# Designing a nanobody against a bacterial winged helix domain

The target is a winged helix DNA-binding domain-containing protein from Bacteria; the sequence used may be one domain of it. Winged helix folds are common in bacterial proteins that regulate transcription.

Target sequence: MPDLNKIIHQPARLKIMAMLNAMPIDADVDFVYLRDELKMTDGNLGSHLTKLEDANYLKQKKTFVGKKPRTYIRLTSKGRSHFETHVTLLKEILG

The binder is a nanobody (VHH) of 113 residues, numbered sequentially along the chain rather than by an antibody scheme.

Starting nanobody sequence: DVQLVESGGGLVQPGGSLRLSCAASESIIKYYAMAWYRQGPGEQRELVAVINSDGDANYADSVKGRFTISRDNAKNMVYLLMSNLRPEDTAVYYCNRGLNRPWGQGTQVTVSS

Modelled complex:
Amino acid sequence: MPDLNKIIHQPARLKIMAMLNAMPIDADVDFVYLRDELKMTDGNLGSHLTKLEDANYLKQKKTFVGKKPRTYIRLTSKGRSHFETHVTLLKEILG
Amino acid sequence: DVQLVESGGGLVQPGGSLRLSCAASESIIKYYAMAWYRQGPGEQRELVAVINSDGDANYADSVKGRFTISRDNAKNMVYLLMSNLRPEDTAVYYCNRGLNRPWGQGTQVTVSS
Repeated sequence: MPDLNKIIHQPARLKIMAMLNAMPIDADVDFVYLRDELKMTDGNLGSHLTKLEDANYLKQKKTFVGKKPRTYIRLTSKGRSHFETHVTLLKEILG
Repeated sequence: DVQLVESGGGLVQPGGSLRLSCAASESIIKYYAMAWYRQGPGEQRELVAVINSDGDANYADSVKGRFTISRDNAKNMVYLLMSNLRPEDTAVYYCNRGLNRPWGQGTQVTVSS
């Protein structure tokens, strides 16, 4: 049985990666959009994004729109390919 | 819309080697996991190997130590080096992006004495 990616194989992080993988290459995703779609708190989403960013699966860009802070998330090539491998291996386990 | 074309199959004796190639029509494959699958006579298609964009690979237990997946992103190529081939490796081999993509024609590998 192949080893599953323990960083990705967590309910919240799996959902985050799935949503980001559905976006076009190089797409920036608004933190608030992601939070609202996943029905997560700011802190919970932020914590999971940090773990994924530490693994180099995504990058966060903090900026301002006017005077309001905005955070955008983008999937890296490493993140996209590791997520696809994870799903591929998971499908082999589930038969 | 990446097109993938498999080649390099053939007839080989047990213990022999083959190198399969997968040519992609566009340079975007460097962003994705790429995989080889195979389908033997009367069998379901099964995963053989998968390789990440950074070169990390995973193998089916039946081929570990005998097969090596590799990629050349500059040439838009994915390879499967098959060594110490056995009759049970006889199959049509398919290259694919690791998720829900149309299958190509594949390349036939036949291992027979």

The modelled site on the target is mostly helical, with residues between Ser77 and Glu92 forming most of the surface. Loop residues Met1, Pro2 and Ile25 lie at its edges. The site mixes small polar groups (Ser77, Ser81, Thr85), charged ones (Lys78, Arg80, Glu84, Glu92), a histidine (His82) and greasy patches (Val87, Leu89). The nanobody meets it with all three CDRs and framework residue Leu47.

Structures and rankings alike are computed: each effect is a model's judgement of the interface, and no experiment has tested it. Every mutant is compared with the parent sequence, meaning the best design so far.

## 1. N58Y

The mutant carries N58Y in CDR2. It ranks level with the parent sequence, so the change looks harmless and is not carried forward. Asn58 of the binder rests against the target's Leu89. Tyr58 keeps that contact and also reaches Thr85. The larger aromatic ring offers more surface to greasy Leu89, but the extra contact brings no predicted gain by itself.

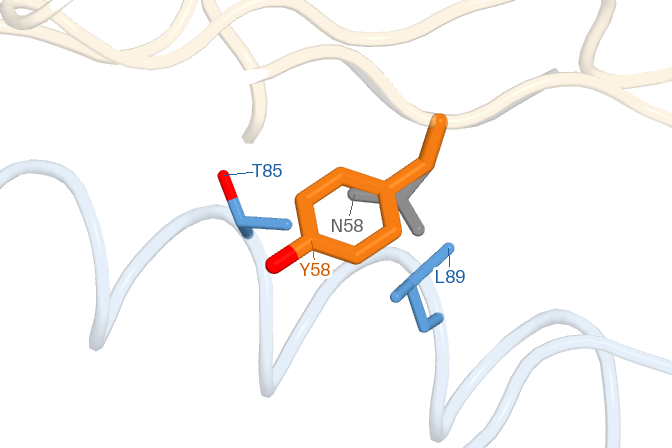
Close-up of N58Y, with the old side chain in gray, the new one in orange and target residues Thr85 and Leu89 in blue. Only one of the repeated predictions is pictured each time, with dashes for its possible hydrogen bonds; the description keeps to bonds found in a majority of the models.

## 2. L99M

L99M changes a CDR3 residue, and in silico it neither gains nor loses noticeably. The parent sequence stays as it was. Leu99 sits against Glu84 and Val87 of the target; Met99 holds both and adds Phe83. Elsewhere, the binder's Ala33 loses its contact with Ser81, and Ser53 loses a hydrogen bond to the same residue. Leucine and methionine are both greasy and similar in size, which probably explains why the swap is tolerated.

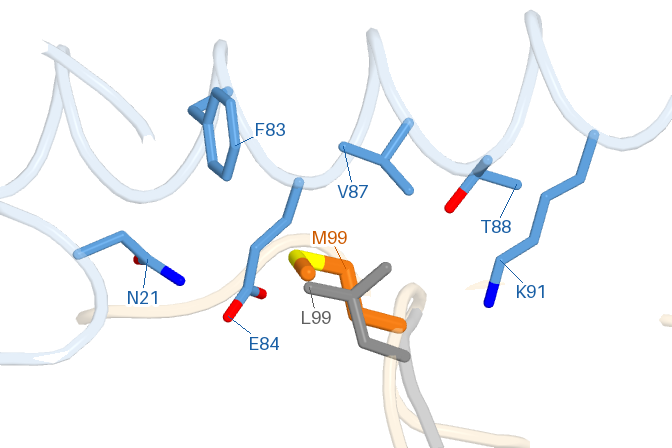
Close-up of L99M, with target residues Asn21, Phe83, Glu84, Val87, Thr88 and Lys91 drawn.

## 3. Y31L and N52Q

This mutant combines Y31L in CDR1 with N52Q in CDR2. It is predicted to bind far more weakly, and neither change is kept. In the parent sequence, Tyr31 lies against the target's Ile25, while Asn52 touches Ser81 and His82 and hydrogen-bonds to His82 and Thr85. The mutant's placement is too uncertain to read new contacts. Leucine lacks tyrosine's aromatic ring, and glutamine is longer than asparagine, so either could disturb the fit; the pair cannot say which does.

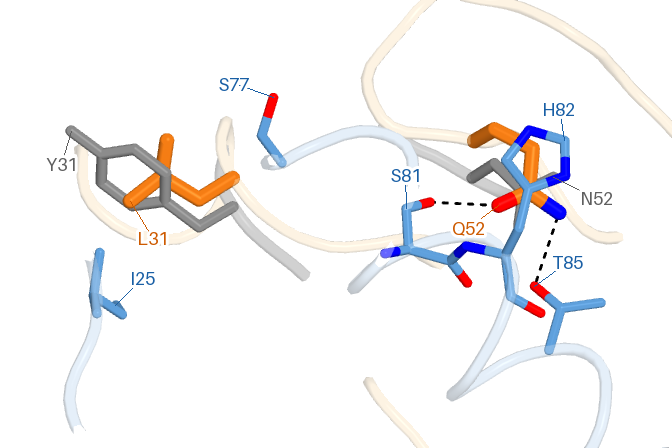
Close-up of N52Q and Y31L, with target residues Ile25, Ser77, Ser81, His82 and Thr85 drawn.

## 4. Y32R and N52D

Y32R in CDR1 is paired with N52D in CDR2. The mutant underperforms the parent sequence in silico, and both changes are dropped. Tyr32 touches Ile25, Arg80 and Glu84 on the target, and Asn52 makes the Ser81, His82 and Thr85 contacts described above. The model gives no dependable arrangement for either replacement. Both changes introduce charge where the parent has neutral side chains, which may upset the local balance, but their separate effects remain unknown here.

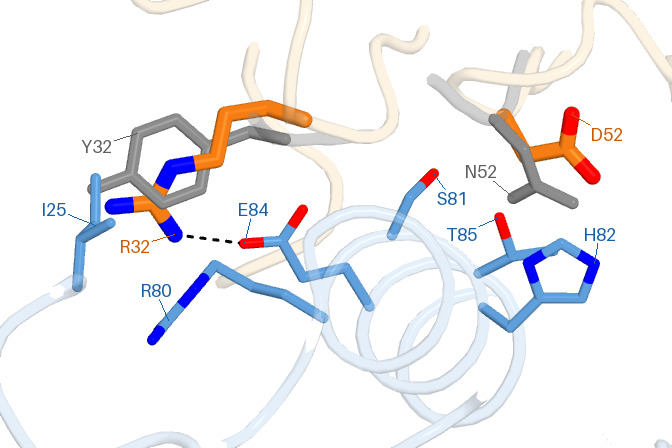
Close-up of Y32R and N52D, with target residues Ile25, Arg80, Ser81, His82, Glu84 and Thr85 drawn.

## 5. Y31W and G98L

Here Y31W in CDR1 joins G98L in CDR3. The combination is predicted to be very harmful, and the parent sequence is unchanged. Tyr31 rests on the target's Ile25, and Gly98 uses its backbone to hydrogen-bond with Thr88. Neither contact can be traced with confidence in the mutant. Both new side chains are bulkier, and leucine adds a side chain where glycine has none, so crowding is a plausible cause. The blame cannot be divided between them.

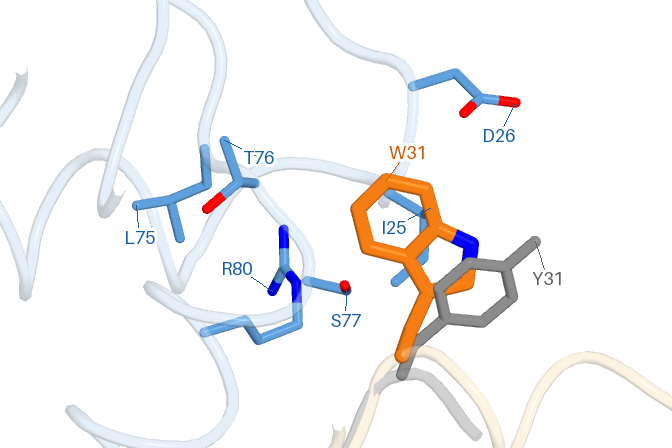
Close-up of Y31W, with target residues Ile25, Asp26, Leu75, Thr76, Ser77 and Arg80 drawn.

## 6. S53T and N58Y

Two CDR2 changes, S53T and N58Y, come together. This mutant outperforms the parent sequence in silico, so both are carried forward, and Thr53 and Tyr58 now belong to the parent. Thr53 keeps its backbone and side-chain hydrogen bonds to the target's Ser81 and adds direct contact there, though Ser53's bond to the backbone of Ser77 disappears. Tyr58 touches Pro2 as well as Leu89.

N58Y alone ranks level in the first trial, so S53T probably contributes, either by itself or through the pairing. Threonine's extra methyl group may help fill the space beside Ser81.

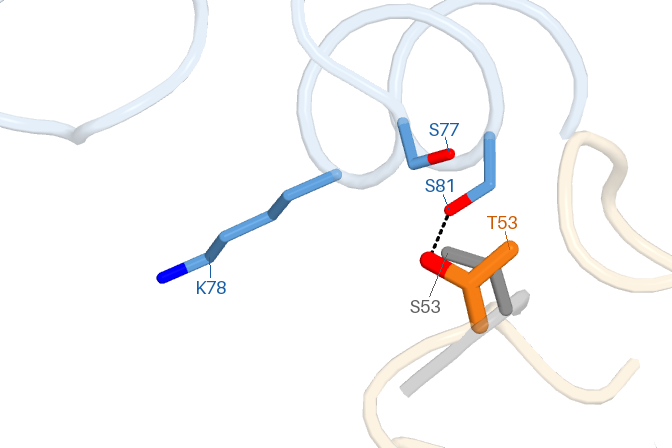
Close-up of S53T, with target residues Ser77, Lys78 and Ser81 drawn.

## 7. T53R and Y58F

T53R and Y58F both alter the CDR2 positions of the new parent sequence. The mutant ranks far lower and is set aside. Thr53 is bonded to and in contact with the target's Ser81, while Tyr58 covers Pro2 and Leu89. No replacement contacts can be read reliably. Y58F removes only a hydroxyl group, whereas T53R puts a long, positively charged chain in place of a small one. The arginine is therefore the likelier problem, though this pair does not prove it.

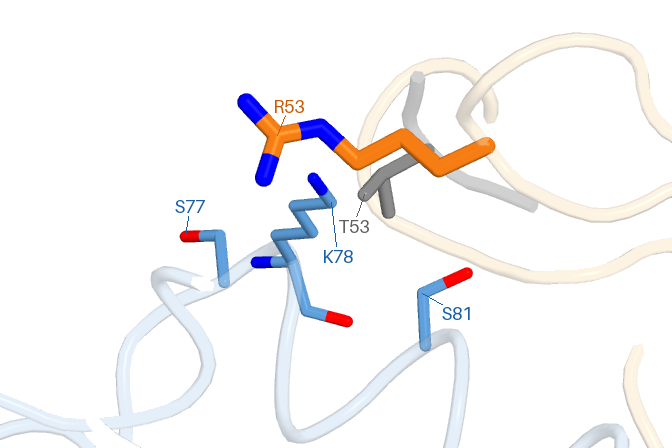
Close-up of T53R, with target residues Ser77, Lys78 and Ser81 drawn.

## 8. T53S and Y58D

T53S returns position 53 to its starting residue, and Y58D puts an acid at position 58. Predicted binding is much weaker, so Thr53 and Tyr58 stay. The parent's contacts with Ser81, Pro2 and Leu89 are no longer modelled dependably. Aspartate is small and charged, a poor substitute for an aromatic ring beside proline and leucine. That may account for much of the fall, but T53S changes at the same time.

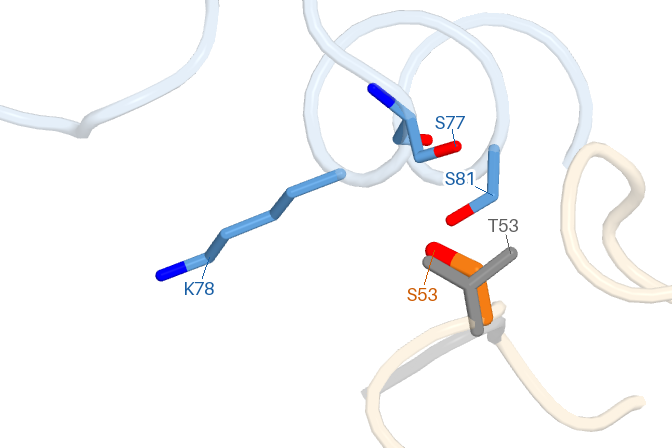
Close-up of T53S, with the variant laid onto the earlier design's pose and target residues Ser77, Lys78 and Ser81 drawn.

## 9. T53H

T53H is a single change in CDR2. It is predicted to be strongly harmful, and the parent sequence keeps Thr53. That threonine bonds to the target's Ser81 through both backbone and side chain, and also lies against it. With His53, the model settles on no trustworthy arrangement. Histidine can form hydrogen bonds too, so polarity alone does not seem to be enough; its larger ring may simply not fit where threonine does.

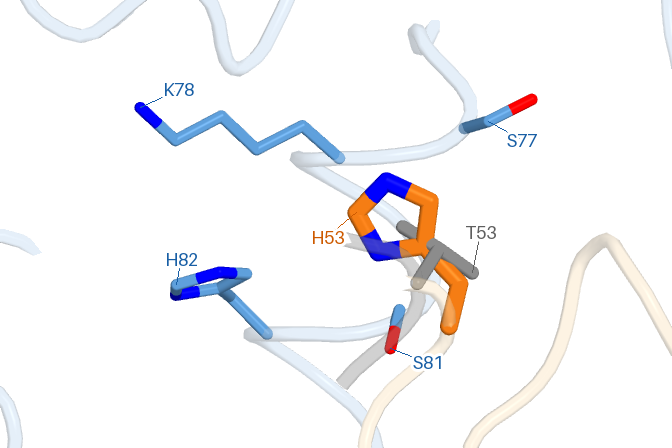
Close-up of T53H, with target residues Ser77, Lys78, Ser81 and His82 drawn.

## 10. Y32A and L99Y

Y32A in CDR1 is combined with L99Y in CDR3. The mutant ranks far below the parent sequence, and neither change is kept. Tyr32 spans Ile25, Arg80 and Glu84 on the target, but Ala32 makes only slight contact with Ser81 and Glu84. Tyr99, by contrast, keeps Leu99's contacts with Glu84 and Val87 and adds Lys91. Asp56 of the binder also loses His82. Alanine's small size offers an explanation, yet the cost of L99Y cannot be ruled out.

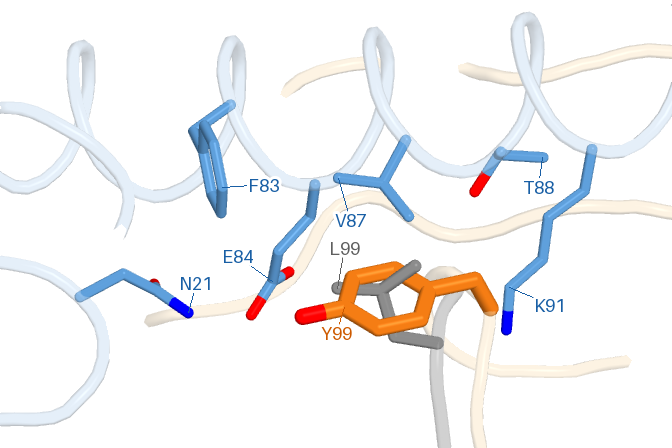
Close-up of L99Y, with target residues Asn21, Phe83, Glu84, Val87, Thr88 and Lys91 drawn.

## 11. Y32G

Y32G removes the whole side chain at position 32. The mutant is predicted to bind more weakly, so Tyr32 remains. Gly32 leaves only a faint contact with the target's Ser81 and Glu84, where tyrosine also covers Ile25 and Arg80. Nearby, Ala33 and Asp56 lose their contacts with Ser81 and His82, and Thr53 loses a hydrogen bond to Ser81. The likely reason is plain: glycine has no side chain with which to reach the target.

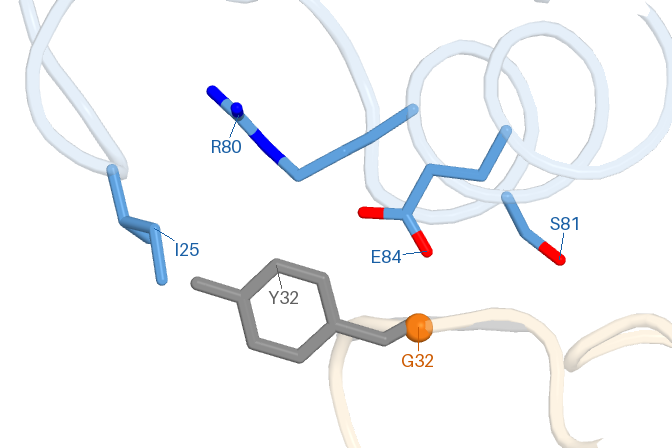
Close-up of Y32G, with target residues Ile25, Arg80, Ser81 and Glu84 drawn.

## 12. V50S and Y58H

V50S and Y58H both fall in CDR2. In silico the mutant underperforms by a wide margin, and the parent sequence is retained. Val50 touches the target's Thr85, and Tyr58 touches Pro2 and Leu89; neither replacement has a reliable modelled position. Serine and histidine are both more polar than the residues they replace, which may suit these greasy contacts less well. The two effects cannot be separated.

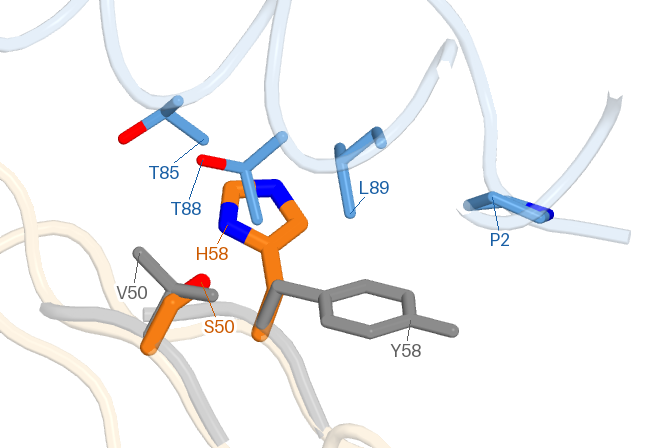
Close-up of Y58H and V50S, with the variant laid onto the earlier design's pose and target residues Pro2, Thr85, Thr88 and Leu89 drawn.

## 13. T53S and A57T

T53S is paired with A57T, another CDR2 change. The mutant ranks lower than the parent sequence, and both changes are discarded. Ser53 hydrogen-bonds to Ser77 of the target and keeps a backbone bond to Ser81, but loses threonine's side-chain bond and contact there. Position 57 has no steady target contact before or after. Ile28 gains contact with Ile25, without rescuing the ranking. Losing threonine's methyl group may matter, though A57T could also contribute indirectly.

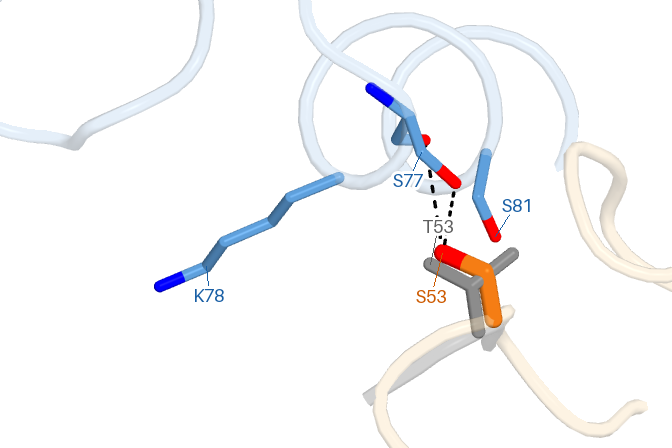
Close-up of T53S, with target residues Ser77, Lys78 and Ser81 drawn.

## 14. Y58N and L99K

Y58N in CDR2 accompanies L99K in CDR3. This mutant is predicted to bind much more weakly and is not adopted. Asn58 only grazes the target's Thr85 and Leu89, and Lys99 has no steady contact, whereas Leu99 meets Glu84 and Val87. A new hydrogen bond from Thr53 to Ser77 does not compensate. Both changes replace largely greasy surface with polar or charged groups, a likely shared weakness, although their individual costs stay unresolved.

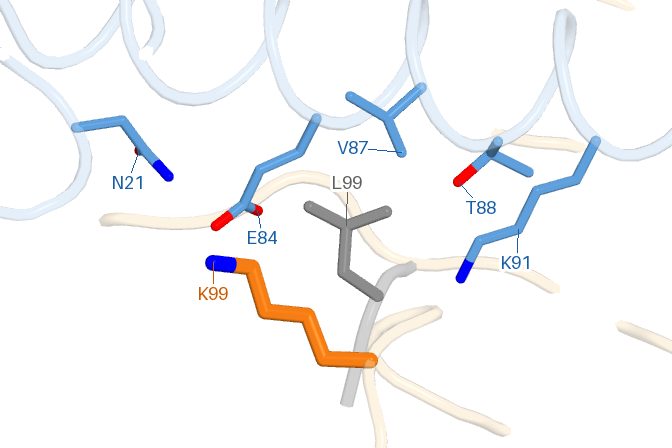
Close-up of L99K, with target residues Asn21, Glu84, Val87, Thr88 and Lys91 drawn.

## 15. A33S

A33S adds a hydroxyl group in CDR1. It is predicted to be harmful, and Ala33 stays. Ser33 retains the contact with the target's Ser81 and the backbone hydrogen bond to Glu84. Around it, Asn52 gains a hydrogen bond to His82 while Asp56 loses contact with that residue. These small shifts do not clearly explain the lower ranking.

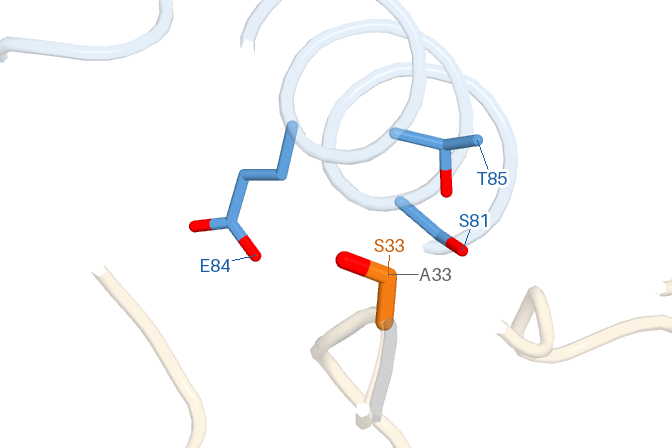
Close-up of A33S, with target residues Ser81, Glu84 and Thr85 drawn.

## 16. Y32R

Y32R now appears alone. It ranks level with the parent sequence, which keeps Tyr32. Arg32 forms a salt bridge with the target's Glu84 but also sits close to Arg80, which has the same charge. The binder's Arg97 gives up its own salt bridge with Glu84, and contacts from Asn52 to Ser81 and Asp56 to His82 are lost. The attraction to Glu84 may be offset by these costs.

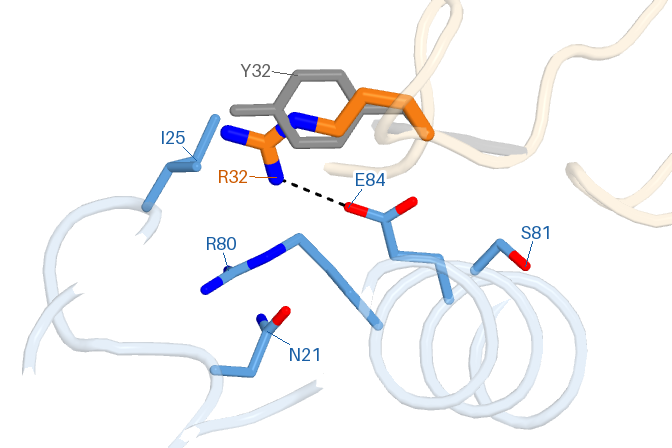
Close-up of Y32R, with target residues Asn21, Ile25, Arg80, Ser81 and Glu84 drawn.

## 17. D54S

D54S removes a negative charge from CDR2. The mutant ranks far lower, and Asp54 is kept. In the parent sequence, Asp54 touches Lys78 and His82 on the target and hydrogen-bonds to His82. The model finds no dependable position for Ser54. Serine is polar but shorter and uncharged, so it probably cannot replace an acid beside a lysine and a histidine.

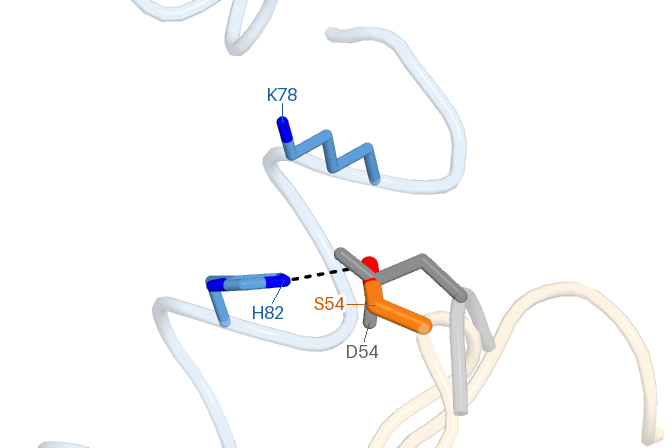
Close-up of D54S, with target residues Lys78 and His82 drawn.

## 18. Y32H

Y32H puts a histidine at position 32 of CDR1. It is predicted to bind far more tightly than the parent sequence, and His32 is carried forward. The new side chain touches the target's Glu84 and hydrogen-bonds to it, while tyrosine's contacts with Ile25 and Arg80 disappear. Arg97 also loses its salt bridge with Glu84. A polar ring that can carry positive charge suits an acid, but the contacts alone do not fully explain so large a gain.

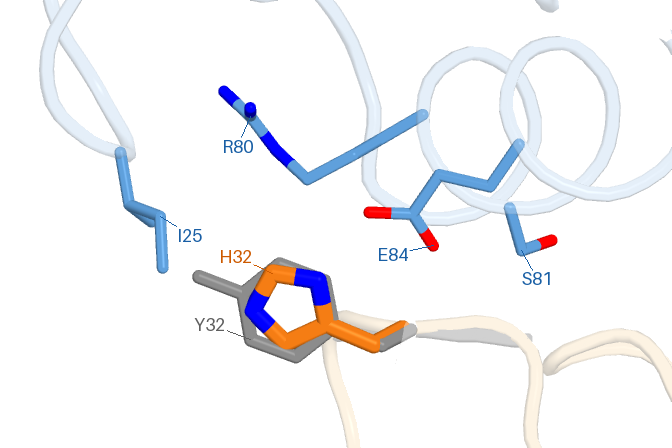
Close-up of Y32H, with target residues Ile25, Arg80, Ser81 and Glu84 drawn.

## 19. D56H

D56H changes another CDR2 acid. The mutant underperforms in silico, so Asp56 remains. Asp56 lies against the target's His82, which His56 only brushes. Asn52 gains a hydrogen bond to His82, and Tyr58 trades Pro2 for Thr85. An acid probably suits a histidine neighbour better than a second histidine does.

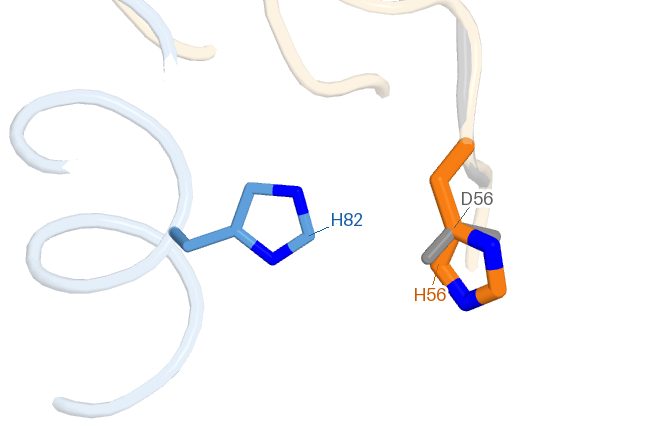
Close-up of D56H, with target residue His82 drawn.

## The final design

The overall best is the Y32H mutant, which combines Y32H, S53T and N58Y. It ranks far higher than the starting nanobody, and its predicted interface is modelled with confidence.

Final nanobody sequence: DVQLVESGGGLVQPGGSLRLSCAASESIIKYHAMAWYRQGPGEQRELVAVINTDGDAYYADSVKGRFTISRDNAKNMVYLLMSNLRPEDTAVYYCNRGLNRPWGQGTQVTVSS

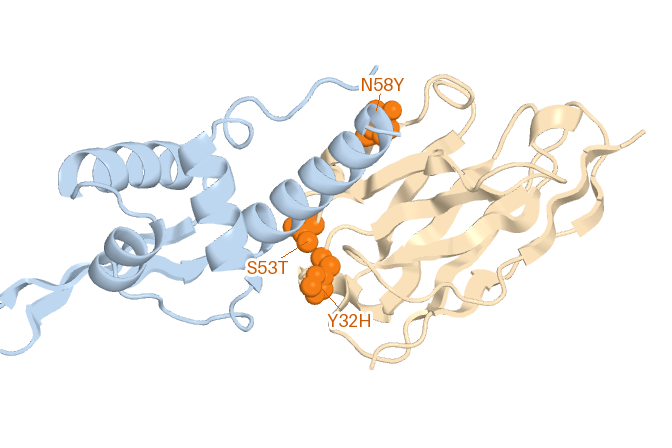
The whole final complex, with the target in pale blue, the binder in pale orange and the side chains that differ from the start as orange spheres.

## What this target wants from a binder

The predictions favor a polar ring at position 32, facing the target's Glu84. Histidine ranks best there, tyrosine and arginine are level with each other, and glycine is worse. Alanine also fails, though only alongside L99Y.

In CDR2, they favor threonine at 53, small enough to sit against Ser81 while bonding to it. Histidine fails there alone; arginine and serine lose only in pairs. Acids are favored at 54 and 56, near His82, since D54S and D56H each lose alone. Tyrosine at 58 suits Pro2 and Leu89, but its benefit appears only together with S53T, and its replacements are tested only in pairs.

Leucine at 99 suits Val87 and the neighbouring Glu84, and methionine is an acceptable alternative. Tyrosine and lysine there come only in losing pairs. Ala33 is best left small, as even serine ranks lower. Keeping Tyr31, Val50, Asn52 and Gly98 is the cautious choice, because every change to them belongs to a losing pair.

Overall, the predictions advise against bulk at position 53, loss of the CDR2 acids, and an empty position 32. They also show that counting contacts is not enough: N58Y gains one without ranking higher, while Y32H loses several and ranks far higher.